# Nanobody substitutions against a putative DsrE domain protein

The target was a putative DsrE domain protein from bacteria, and its sequence may represent a single domain. The binding site lay mainly along a helix and its neighbouring loops.

Target sequence: MKKFLFILTNQPYNGTDNAYNALRLAKTLKEKGEEVRIFLMNNAVDLARNSTKKPENYDVDLVAMLKELYASGAMLKVCGSCQTRCGLHAGEPYFEAEVKGSMDILSEWVRQCDQAMTF

Starting nanobody: DVQLVESGGGLVQPGGSLRLSCAASGFTSSIYMMGWFRQAPGKEREFIGAIRWSSGYTWYAYSEKGRFTISRDNSKNTLYLQMNSLRPEDTAVYYCAATERKRGLNQRTAYWGQGTLVTVSS

Structure prediction before any mutation:
């Protein structure tokens, strides 16, 4: 079992499938029996906020997809300092307080994982 | 070893209610969170909601707001799903999942029940 770190940095629903492809790959690797860790920073922290709504042109709710991964055993941490400054919903709480993360946690995950990928 | 056993499924008419239970046993460390998922025929498994075991804090997939309520009985290690105003599209196998807190930063093992069938039909 390998450990895969997904660092997401981009605003969800930003006119690209950046977040969708990251989450889809994470789900696929988890289904294949690999360990998945997801760290959200920059504007990607909006994936952890209930205020982020699926637009008409998407058939997938990315916030629900993230929550599914988390509840099924993927590790999730979200940049704590970004909470007030980042994303379209800056200042709003994350959907669960325990997912609040730090650079110390990210540095440990970078050191522990077999691969780190930034999206 | 860890076991999750769902119960309470069955046939119910549209507009009806059901309460599902998931009894958890065999954990060697504390339960970190538990949650409910469902899978309708021909569809992918769908997240319903979860609870942080220690605090009782709950969160839901946005689309499930208002009809489904998650709760727990800490003394019995049992998770519940109260489903109200049921519709034919709620027909699915409902699964319980749990994660166990392990040592080290944020590592968790995930466990799944076998599921309980809910059929909503007139």
């Amino acid at each position: 079992m390998k450990k895969f770190l997904f660092i997401l940095t981009n605003q969800p629903y930003n006119g690209t499938d950046n977040a969708y492809n990251a989450l889809r790959l994470a789900k696929t690797l988890k289904e294949k029996g690999e360990e998945v860790r997801i760290f959200l920073m920059n504007n990607a922290v909006d994936l952890a906020r209930n205020s982020t709504k699926k637009p008409e042109n998407y058939d997938v709710d990315l916030v629900a997809m993230l929550k599914e991964l988390y509840a099924s055993g993927a590790m999730l941490k979200v940049c704590g300092s970004c909470q007030t400054r980042c994303g379209l919903h800056a200042g709003e709480p994350y959907f669960e307080a325990e997912v609040k993360g730090s650079m110390d946690i990210l540095s440990e995950w970078v050191r522990q994982c077999d691969q780190a990928m930034t999206f | 070893d860890v076991q999750l056993v769902e119960s309470g499924g069955g046939l119910v008419q549209p507009g009806g209610s059901l309460r599902l239970s998931c009894a958890a046993s065999g954990f060697t460390s504390s339960i970190y969170m538990m949650g409910w998922f469902r899978q309708a025929p021909g569809k992918e498994r769908e997240f319903i909601g979860a609870i942080r075991w220690s605090s009782g804090y709950t969160w839901y997939a946005y689309s499930e707001k208002g009809r489904f309520t998650i709760s727990r009985d800490n003394s019995k290690n049992t998770l519940y799903l109260q489903m109200n105003s049921l519709r034919p599209e709620d027909t699915a196998v409902y699964y319980c999942a749990a994660t166990e807190r392990k040592r080290g930063l944020n590592q968790r093992t995930a466990y799944w029940g076998q599921g309980t069938l809910v059929t909503v039909s007139s």

Residues are numbered sequentially along each chain, without an antibody numbering scheme. All structures were modelled, so every effect on binding is a prediction rather than a measurement.

In the starting model, binder Met33, Phe37 and Phe47 rested on the target's helical stretch from Lys67 to Ser72. Among the nanobody's binding loops, CDR2 reached target Tyr70, Phe95, Glu96 and Glu98, while CDR3 lay near target Met75. This design was the first running best.

## Trial 1: Arg108Gly

Binder Arg108, in CDR3, only grazed target Gly73 and Met75 and was replaced by glycine. The variant scored far below the running best. It had no reliably placed complex, and the old residue's faint contacts did not explain the loss.

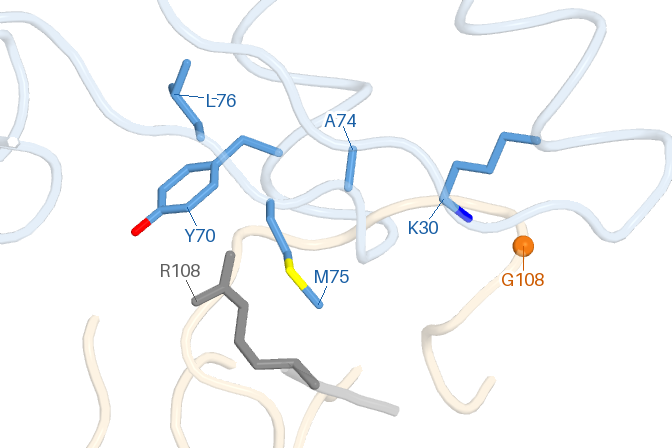
Arg108Gly is overlaid on the earlier pose near target Ala74 and Met75, with the old side chain gray, the new residue orange and target residues blue. Dashes in these pictures mark polar contacts in a single prediction; the discussion ignores those that don't recur across predictions.

## Trial 2: Leu105Phe, Arg108Ile and Ala110His

All three CDR3 residues had made light contact: Leu105 with target Met75, Arg108 with target Gly73 and Met75, and Ala110 with target Ser72 and Gly73. Together, the substitutions were predicted to weaken binding.

Ile108 settled against target Met75, and His110 hydrogen-bonded to the backbone of target Ser72, while Phe105 found no lasting partner. Elsewhere, the salt bridge from binder Glu44 to target Lys27 disappeared, as did packing by binder Gln107 and Trp112. These losses may have outweighed the local gains.

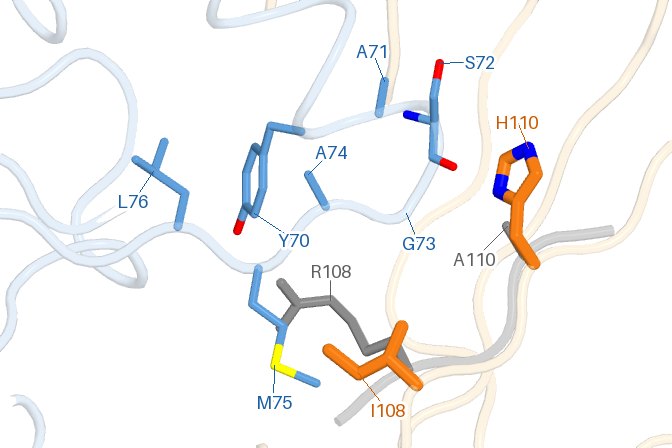
Ala110His and Arg108Ile are shown beside target Ser72, Gly73 and Met75.

## Trial 3: Leu105Trp

Tryptophan replaced binder Leu105, which had brushed target Met75. The substitution was predicted to destabilize the complex severely. No dependable binding arrangement emerged, perhaps because the large indole ring was hard to accommodate in this part of CDR3.

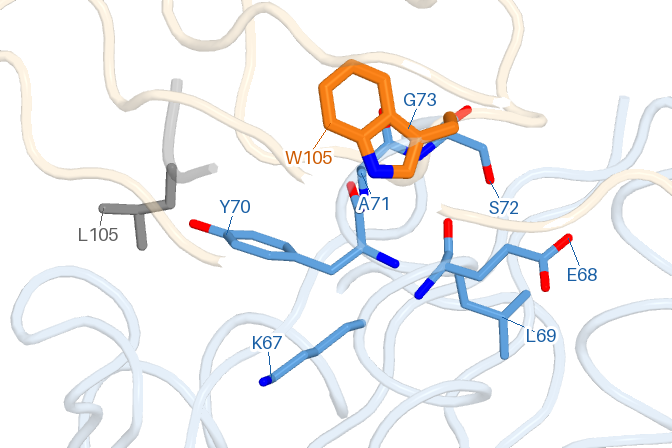
Leu105Trp is superimposed on the earlier pose, with target Lys67 through Ser72 drawn.

## Trial 4: Arg52Gln

Binder Arg52, in CDR2, hydrogen-bonded to target Tyr70, formed a salt bridge with target Glu96 and lay against target Glu98. Changing it to glutamine was expected to reduce affinity sharply. The new contacts were uncertain, but a shorter, neutral side chain cannot form a salt bridge, a likely cost beside two glutamates.

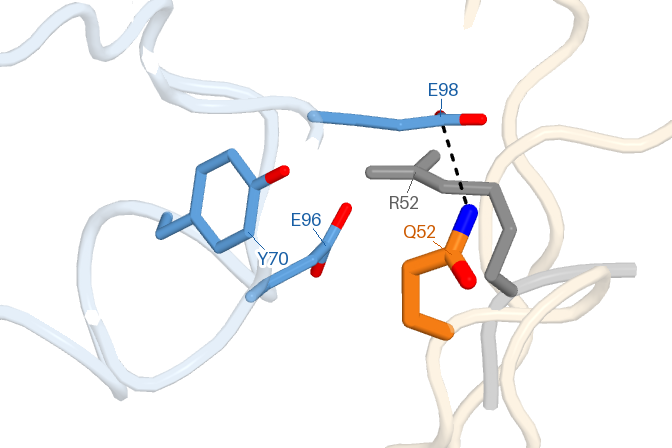
Arg52Gln is shown with target Tyr70, Glu96 and Glu98.

## Trial 5: Tyr32Trp and Arg108Tyr

Binder Tyr32, in CDR1, had rested against target Glu98, and Arg108 had skimmed target Gly73 and Met75. With tryptophan and tyrosine in their places, the modelled interface deteriorated greatly. The nanobody could not be positioned with confidence, and neither substitution could be singled out as the cause.

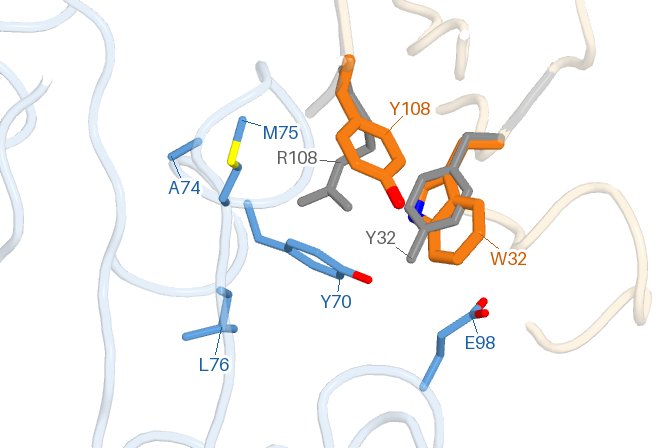
Arg108Tyr and Tyr32Trp are overlaid on the earlier pose near target Tyr70, Met75 and Glu98.

## Trial 6: Gln107Trp

Binder Gln107, a CDR3 residue lying against target Met75, became tryptophan. This design scored far below the running best. Its placement was unresolved; one possibility is that the rigid ring did not fit where the slimmer glutamine had.

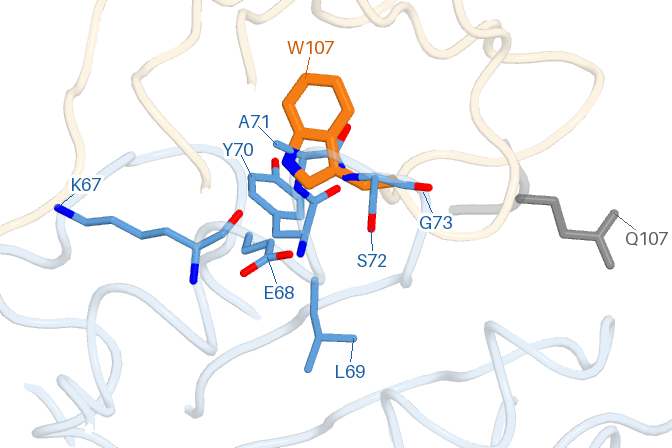
Gln107Trp is laid onto the earlier pose alongside target Lys67 through Gly73.

## Trial 7: Leu105Ile and Asn106Arg

Binder Leu105 had lightly touched target Met75, and its neighbour Asn106 had sat against target Met75 and Trp109. The pair of substitutions left predicted binding about the same and was not kept.

Arg106 formed a salt bridge with target Glu108, while Ile105 had no persistent contact. The new charge pair may simply have compensated for the lost packing.

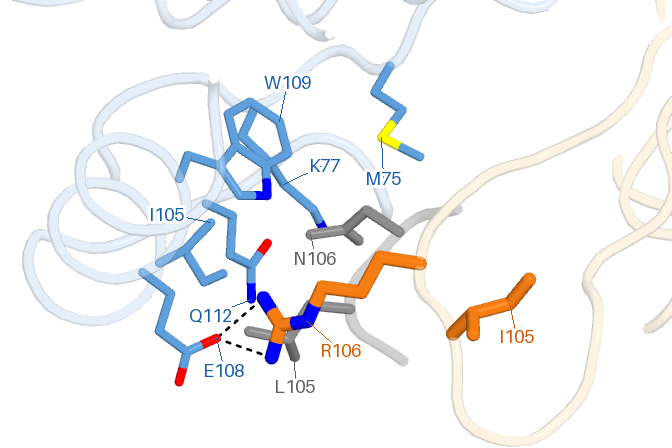
Asn106Arg and Leu105Ile are shown near target Met75, Glu108 and Trp109.

## Trial 8: Arg52Phe

Phenylalanine replaced binder Arg52, the partner of target Tyr70, Glu96 and Glu98. Binding was predicted to weaken drastically, and no trustworthy pose resulted. The ring offered bulk without a charge or a hydrogen-bond donor, which probably suited this acidic patch poorly.

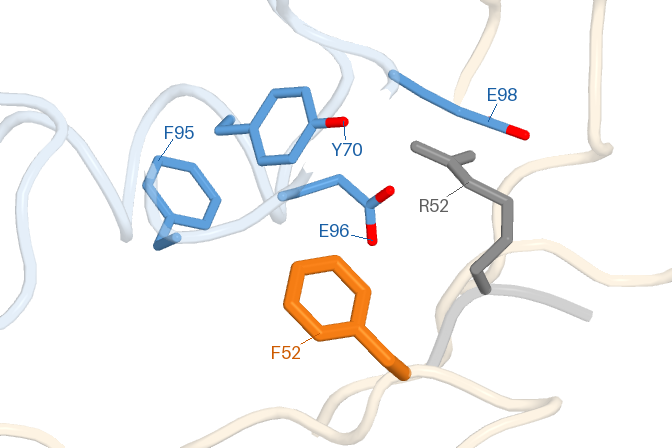
Arg52Phe is shown among target Tyr70, Phe95, Glu96 and Glu98.

## Trial 9: Tyr57Lys and Gln107Arg

Binder Tyr57, in CDR2, had leaned on target Phe95 and Glu96 and hydrogen-bonded to the Phe95 backbone; Gln107 had contacted target Met75. The double substitution scored roughly level with the running best, which stayed in place.

Lys57 only grazed target Phe95, and Arg107 did the same at target Met75. The thinner contacts did not explain the level result, which suggested that the tyrosine's interactions were dispensable.

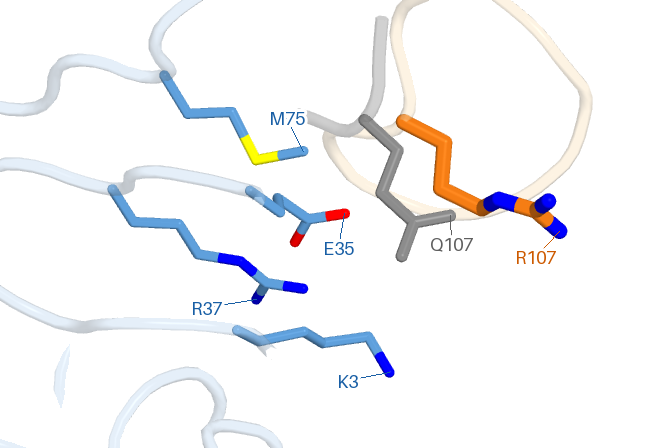
Gln107Arg is shown with target Glu35, Arg37 and Met75.

## Trial 10: Asn106Arg and Arg108Met

Binder Asn106 had packed against target Met75 and Trp109, while Arg108 had just reached target Gly73 and Met75. The two substitutions were predicted to destabilize the complex greatly, and the new contacts could not be read reliably. Arg106 had been tolerated in trial 7, so suspicion fell on Met108, although it was not tested alone.

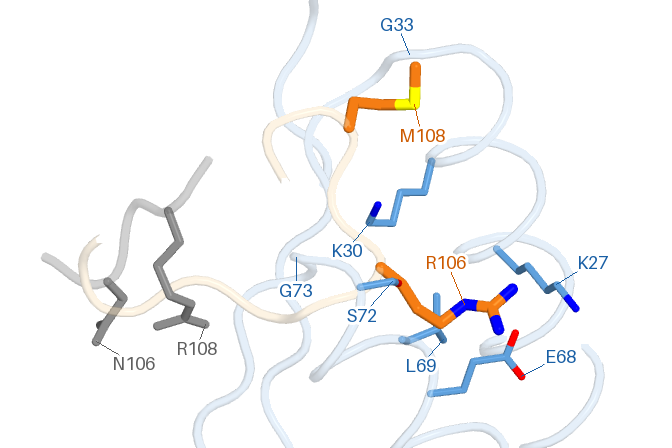
Asn106Arg and Arg108Met are superimposed on the earlier pose, with target Lys27, Lys30, Ser72 and Gly73 drawn.

## Trial 11: Leu105Lys

Lysine replaced binder Leu105, whose contact with target Met75 had been marginal. The modelled interface improved, and this variant became the running best.

Lys105 had no steady target partner. Binder Ser63 gained a hydrogen bond to target Lys53, while binder Glu44 lost its salt bridge and binder Tyr62 and Trp112 lost packing contacts. A flexible, charged side chain may have suited a largely exposed position better than the hydrophobic ones, though the contacts alone gave no clear reason.

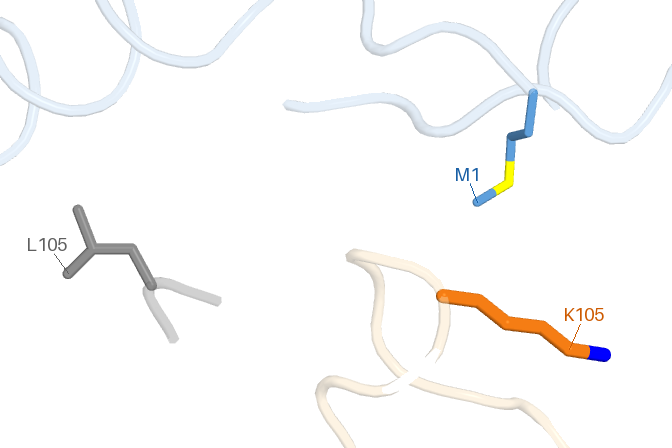
Leu105Lys is shown with target Met1, with the old binder laid onto the new pose.

## Trial 12: Arg108Gly

With Lys105 in place, binder Arg108 brushed target Gly73, Ala74 and Met75. Its replacement by glycine was expected to enhance affinity and was carried forward.

Gly108 only skimmed target Gly73, but binder Gln107 gained a hydrogen bond to the backbone of target Tyr70. Binder Phe37 met target Ser72, and binder Glu44 regained its salt bridge to target Lys27. Removing the side chain may have let CDR3 settle differently. The same substitution had scored far below the running best in trial 1, so its predicted benefit depended on the residue at position 105.

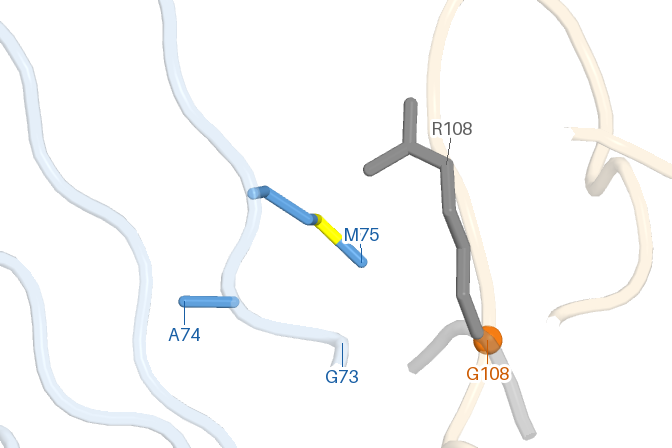
Arg108Gly is shown beside target Gly73, Ala74 and Met75.

## Trial 13: Arg52Met

Binder Arg52 still held its hydrogen bond to target Tyr70, its salt bridge to target Glu96 and its contact with target Glu98. With methionine there, the design scored far below the running best.

Met52 rested against target Tyr70 and Glu96 without either polar interaction. Binder Tyr57 lost its hydrogen bond, and binder Phe47 and Trp59 lost some packing. A new salt bridge from binder Arg101 to target Glu98 did not compensate. As with glutamine and phenylalanine, the likely deficit was arginine's combination of reach, charge and hydrogen bonding.

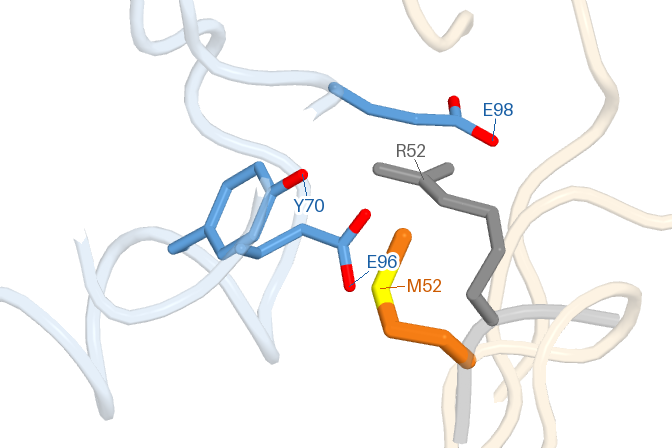
Arg52Met is shown with target Tyr70, Glu96 and Glu98.

## Trial 14: Ala110Gly

Binder Ala110, in CDR3, sat against target Ser72 and was trimmed to glycine. The modelled interface deteriorated sharply, leaving no well-defined pose. Losing the methyl group may have removed a close contact and made the loop too flexible.

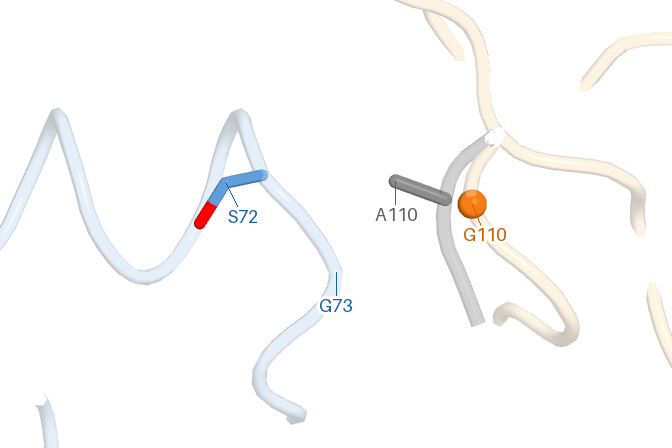
Ala110Gly is shown next to target Ser72 and Gly73.

## Trial 15: Tyr57Lys and Asn106Arg

Binder Tyr57 had hydrogen-bonded to the backbone of target Phe95 and touched target Glu96; Asn106 had lain against target Met75. The two substitutions were predicted to strengthen binding, and both entered the running best.

Lys57 made no lasting contact. Arg106 packed against target Met75 but came close to the like-charged target Arg37. Binder Ala110 gained a backbone-to-backbone hydrogen bond with target Ser72, while binder Tyr32 and Phe37 lost contact with target Tyr70 and Ser72, respectively. The benefit may have been indirect, through the new backbone pairing, and could not be assigned to either substitution.

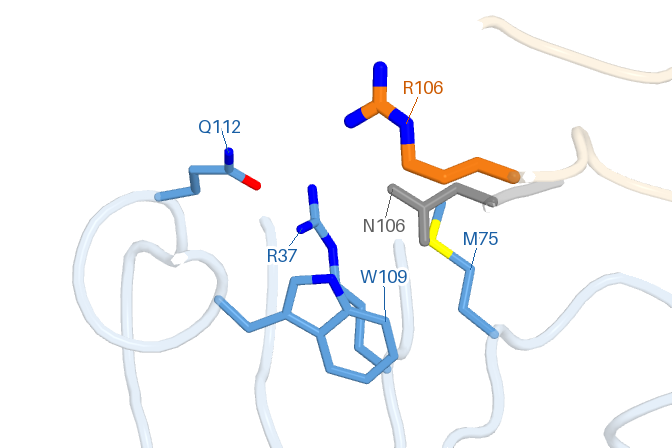
Asn106Arg is shown among target Arg37, Met75, Trp109 and Gln112.

## Trial 16: Trp59Phe, Thr99Ile and Thr109Leu

Binder Trp59, in CDR2, had covered target Lys67, Tyr70, Phe95 and Glu96. In CDR3, Thr99 had grazed target Ala71 and Gly73, and Thr109 had brushed target Lys30, Ser72 and Gly73. The triple substitution scored above the running best and replaced it.

Phe59 kept the same partners, Ile99 packed against target Ala71 and Gly73, and Leu109 had no stable contact. Binder Phe37 and Trp112 regained target Ser72. Binder Gln107 took over from Arg106 at target Met75 but lost its hydrogen bond to target Tyr70. Isoleucine plausibly suited the small, nonpolar target residues better than threonine, though its effect was not isolated.

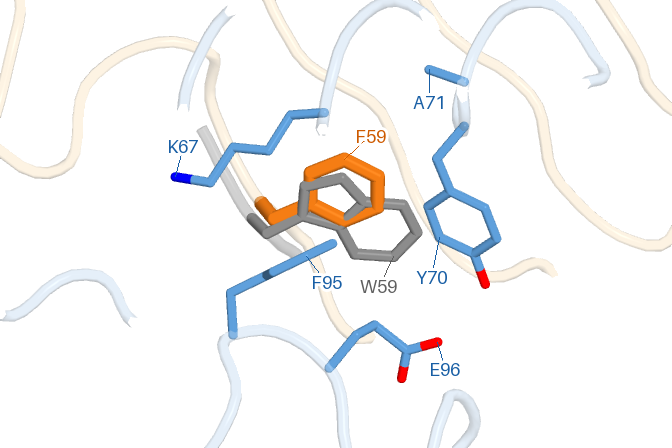
Trp59Phe is shown against target Lys67, Tyr70, Phe95 and Glu96.

## Trial 17: Phe59Trp

Binder Phe59, which rested on target Lys67, Tyr70, Phe95 and Glu96, was returned to tryptophan. Expected affinity was essentially unchanged, and Phe59 stayed.

Trp59 touched the same residues, although binder Met33 and Ile99 lost contact with target Ala71. Either ring seemed adequate, so the gain in trial 16 probably came from Thr99Ile, Thr109Leu or both.

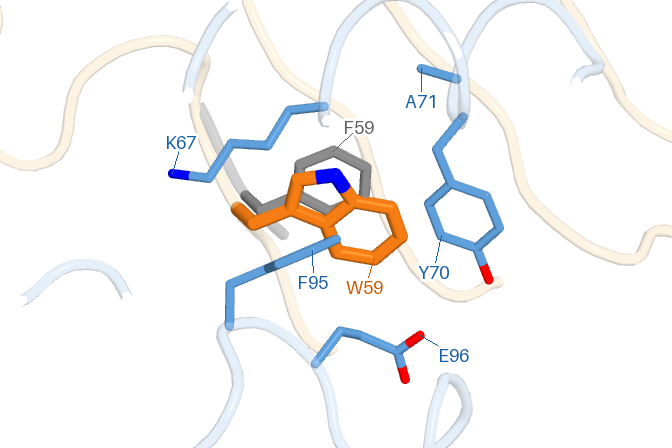
Phe59Trp is shown with target Lys67, Tyr70, Ala71, Phe95 and Glu96.

## Trial 18: Ala50Trp

Tryptophan replaced binder Ala50, a CDR2 residue in slight contact with target Ala71. The substitution was predicted to destabilize the complex severely.

The nanobody adopted a different pose, with Trp50 against target Tyr13 and Asn14 and hydrogen-bonded to the Tyr13 backbone. The original interface probably had no room for so large a ring.

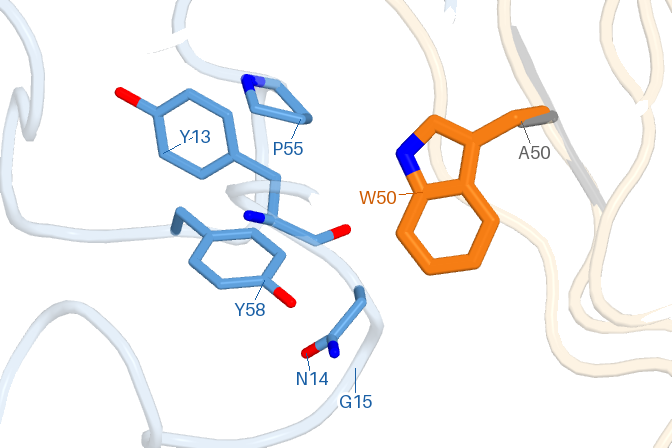
Ala50Trp is shown near target Tyr13 and Asn14, with the old binder laid onto the new pose.

## The best design

The design from trial 16 was the best overall and scored far above the start, with a confidently predicted interface. It carried Tyr57Lys, Trp59Phe, Thr99Ile, Leu105Lys, Asn106Arg, Arg108Gly and Thr109Leu.

Final nanobody: DVQLVESGGGLVQPGGSLRLSCAASGFTSSIYMMGWFRQAPGKEREFIGAIRWSSGKTFYAYSEKGRFTISRDNSKNTLYLQMNSLRPEDTAVYYCAAIERKRGKRQGLAYWGQGTLVTVSS

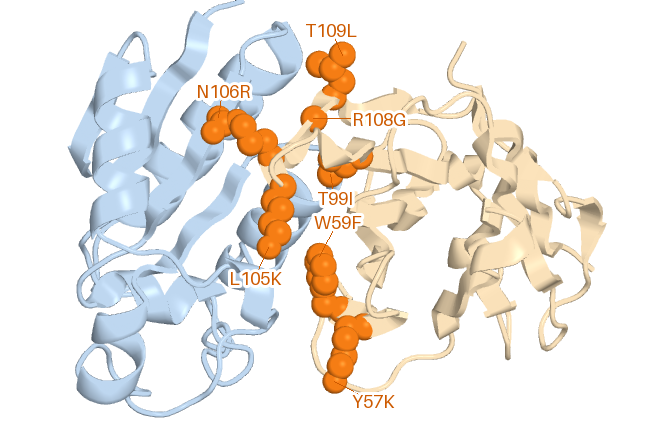
The whole final complex is shown with the target pale blue, the binder pale orange and the side chains that differ from the start as orange spheres.

## What this target wants from a binder

The predictions favored hydrophobic and aromatic cover over target Lys67 to Gly73, supplied by binder Met33, Phe37, Phe47, Phe59, Ile99 and Trp112. Position 59 accepted phenylalanine or tryptophan. The clearest polar preference was for arginine at binder position 52, which in the final model hydrogen-bonded to target Tyr70 and paired with target Glu96 and Glu98. Binder Glu44 and Ser63 added polar links to target Lys27 and Lys53, although neither was varied.

In CDR3, the models favored lysine at 105, glycine at 108 once that lysine was present, and alanine at 110. Binder Gln107 ended up against target Met75, hydrogen-bonding to the backbone of target Gly73 and Ala74.

The predictions argued against neutral replacements for binder Arg52, tryptophan at binder positions 50, 105 or 107, and glycine at 110. They also favored judging each CDR3 substitution together with its neighbours, because even residues with little target contact could shift predicted binding greatly.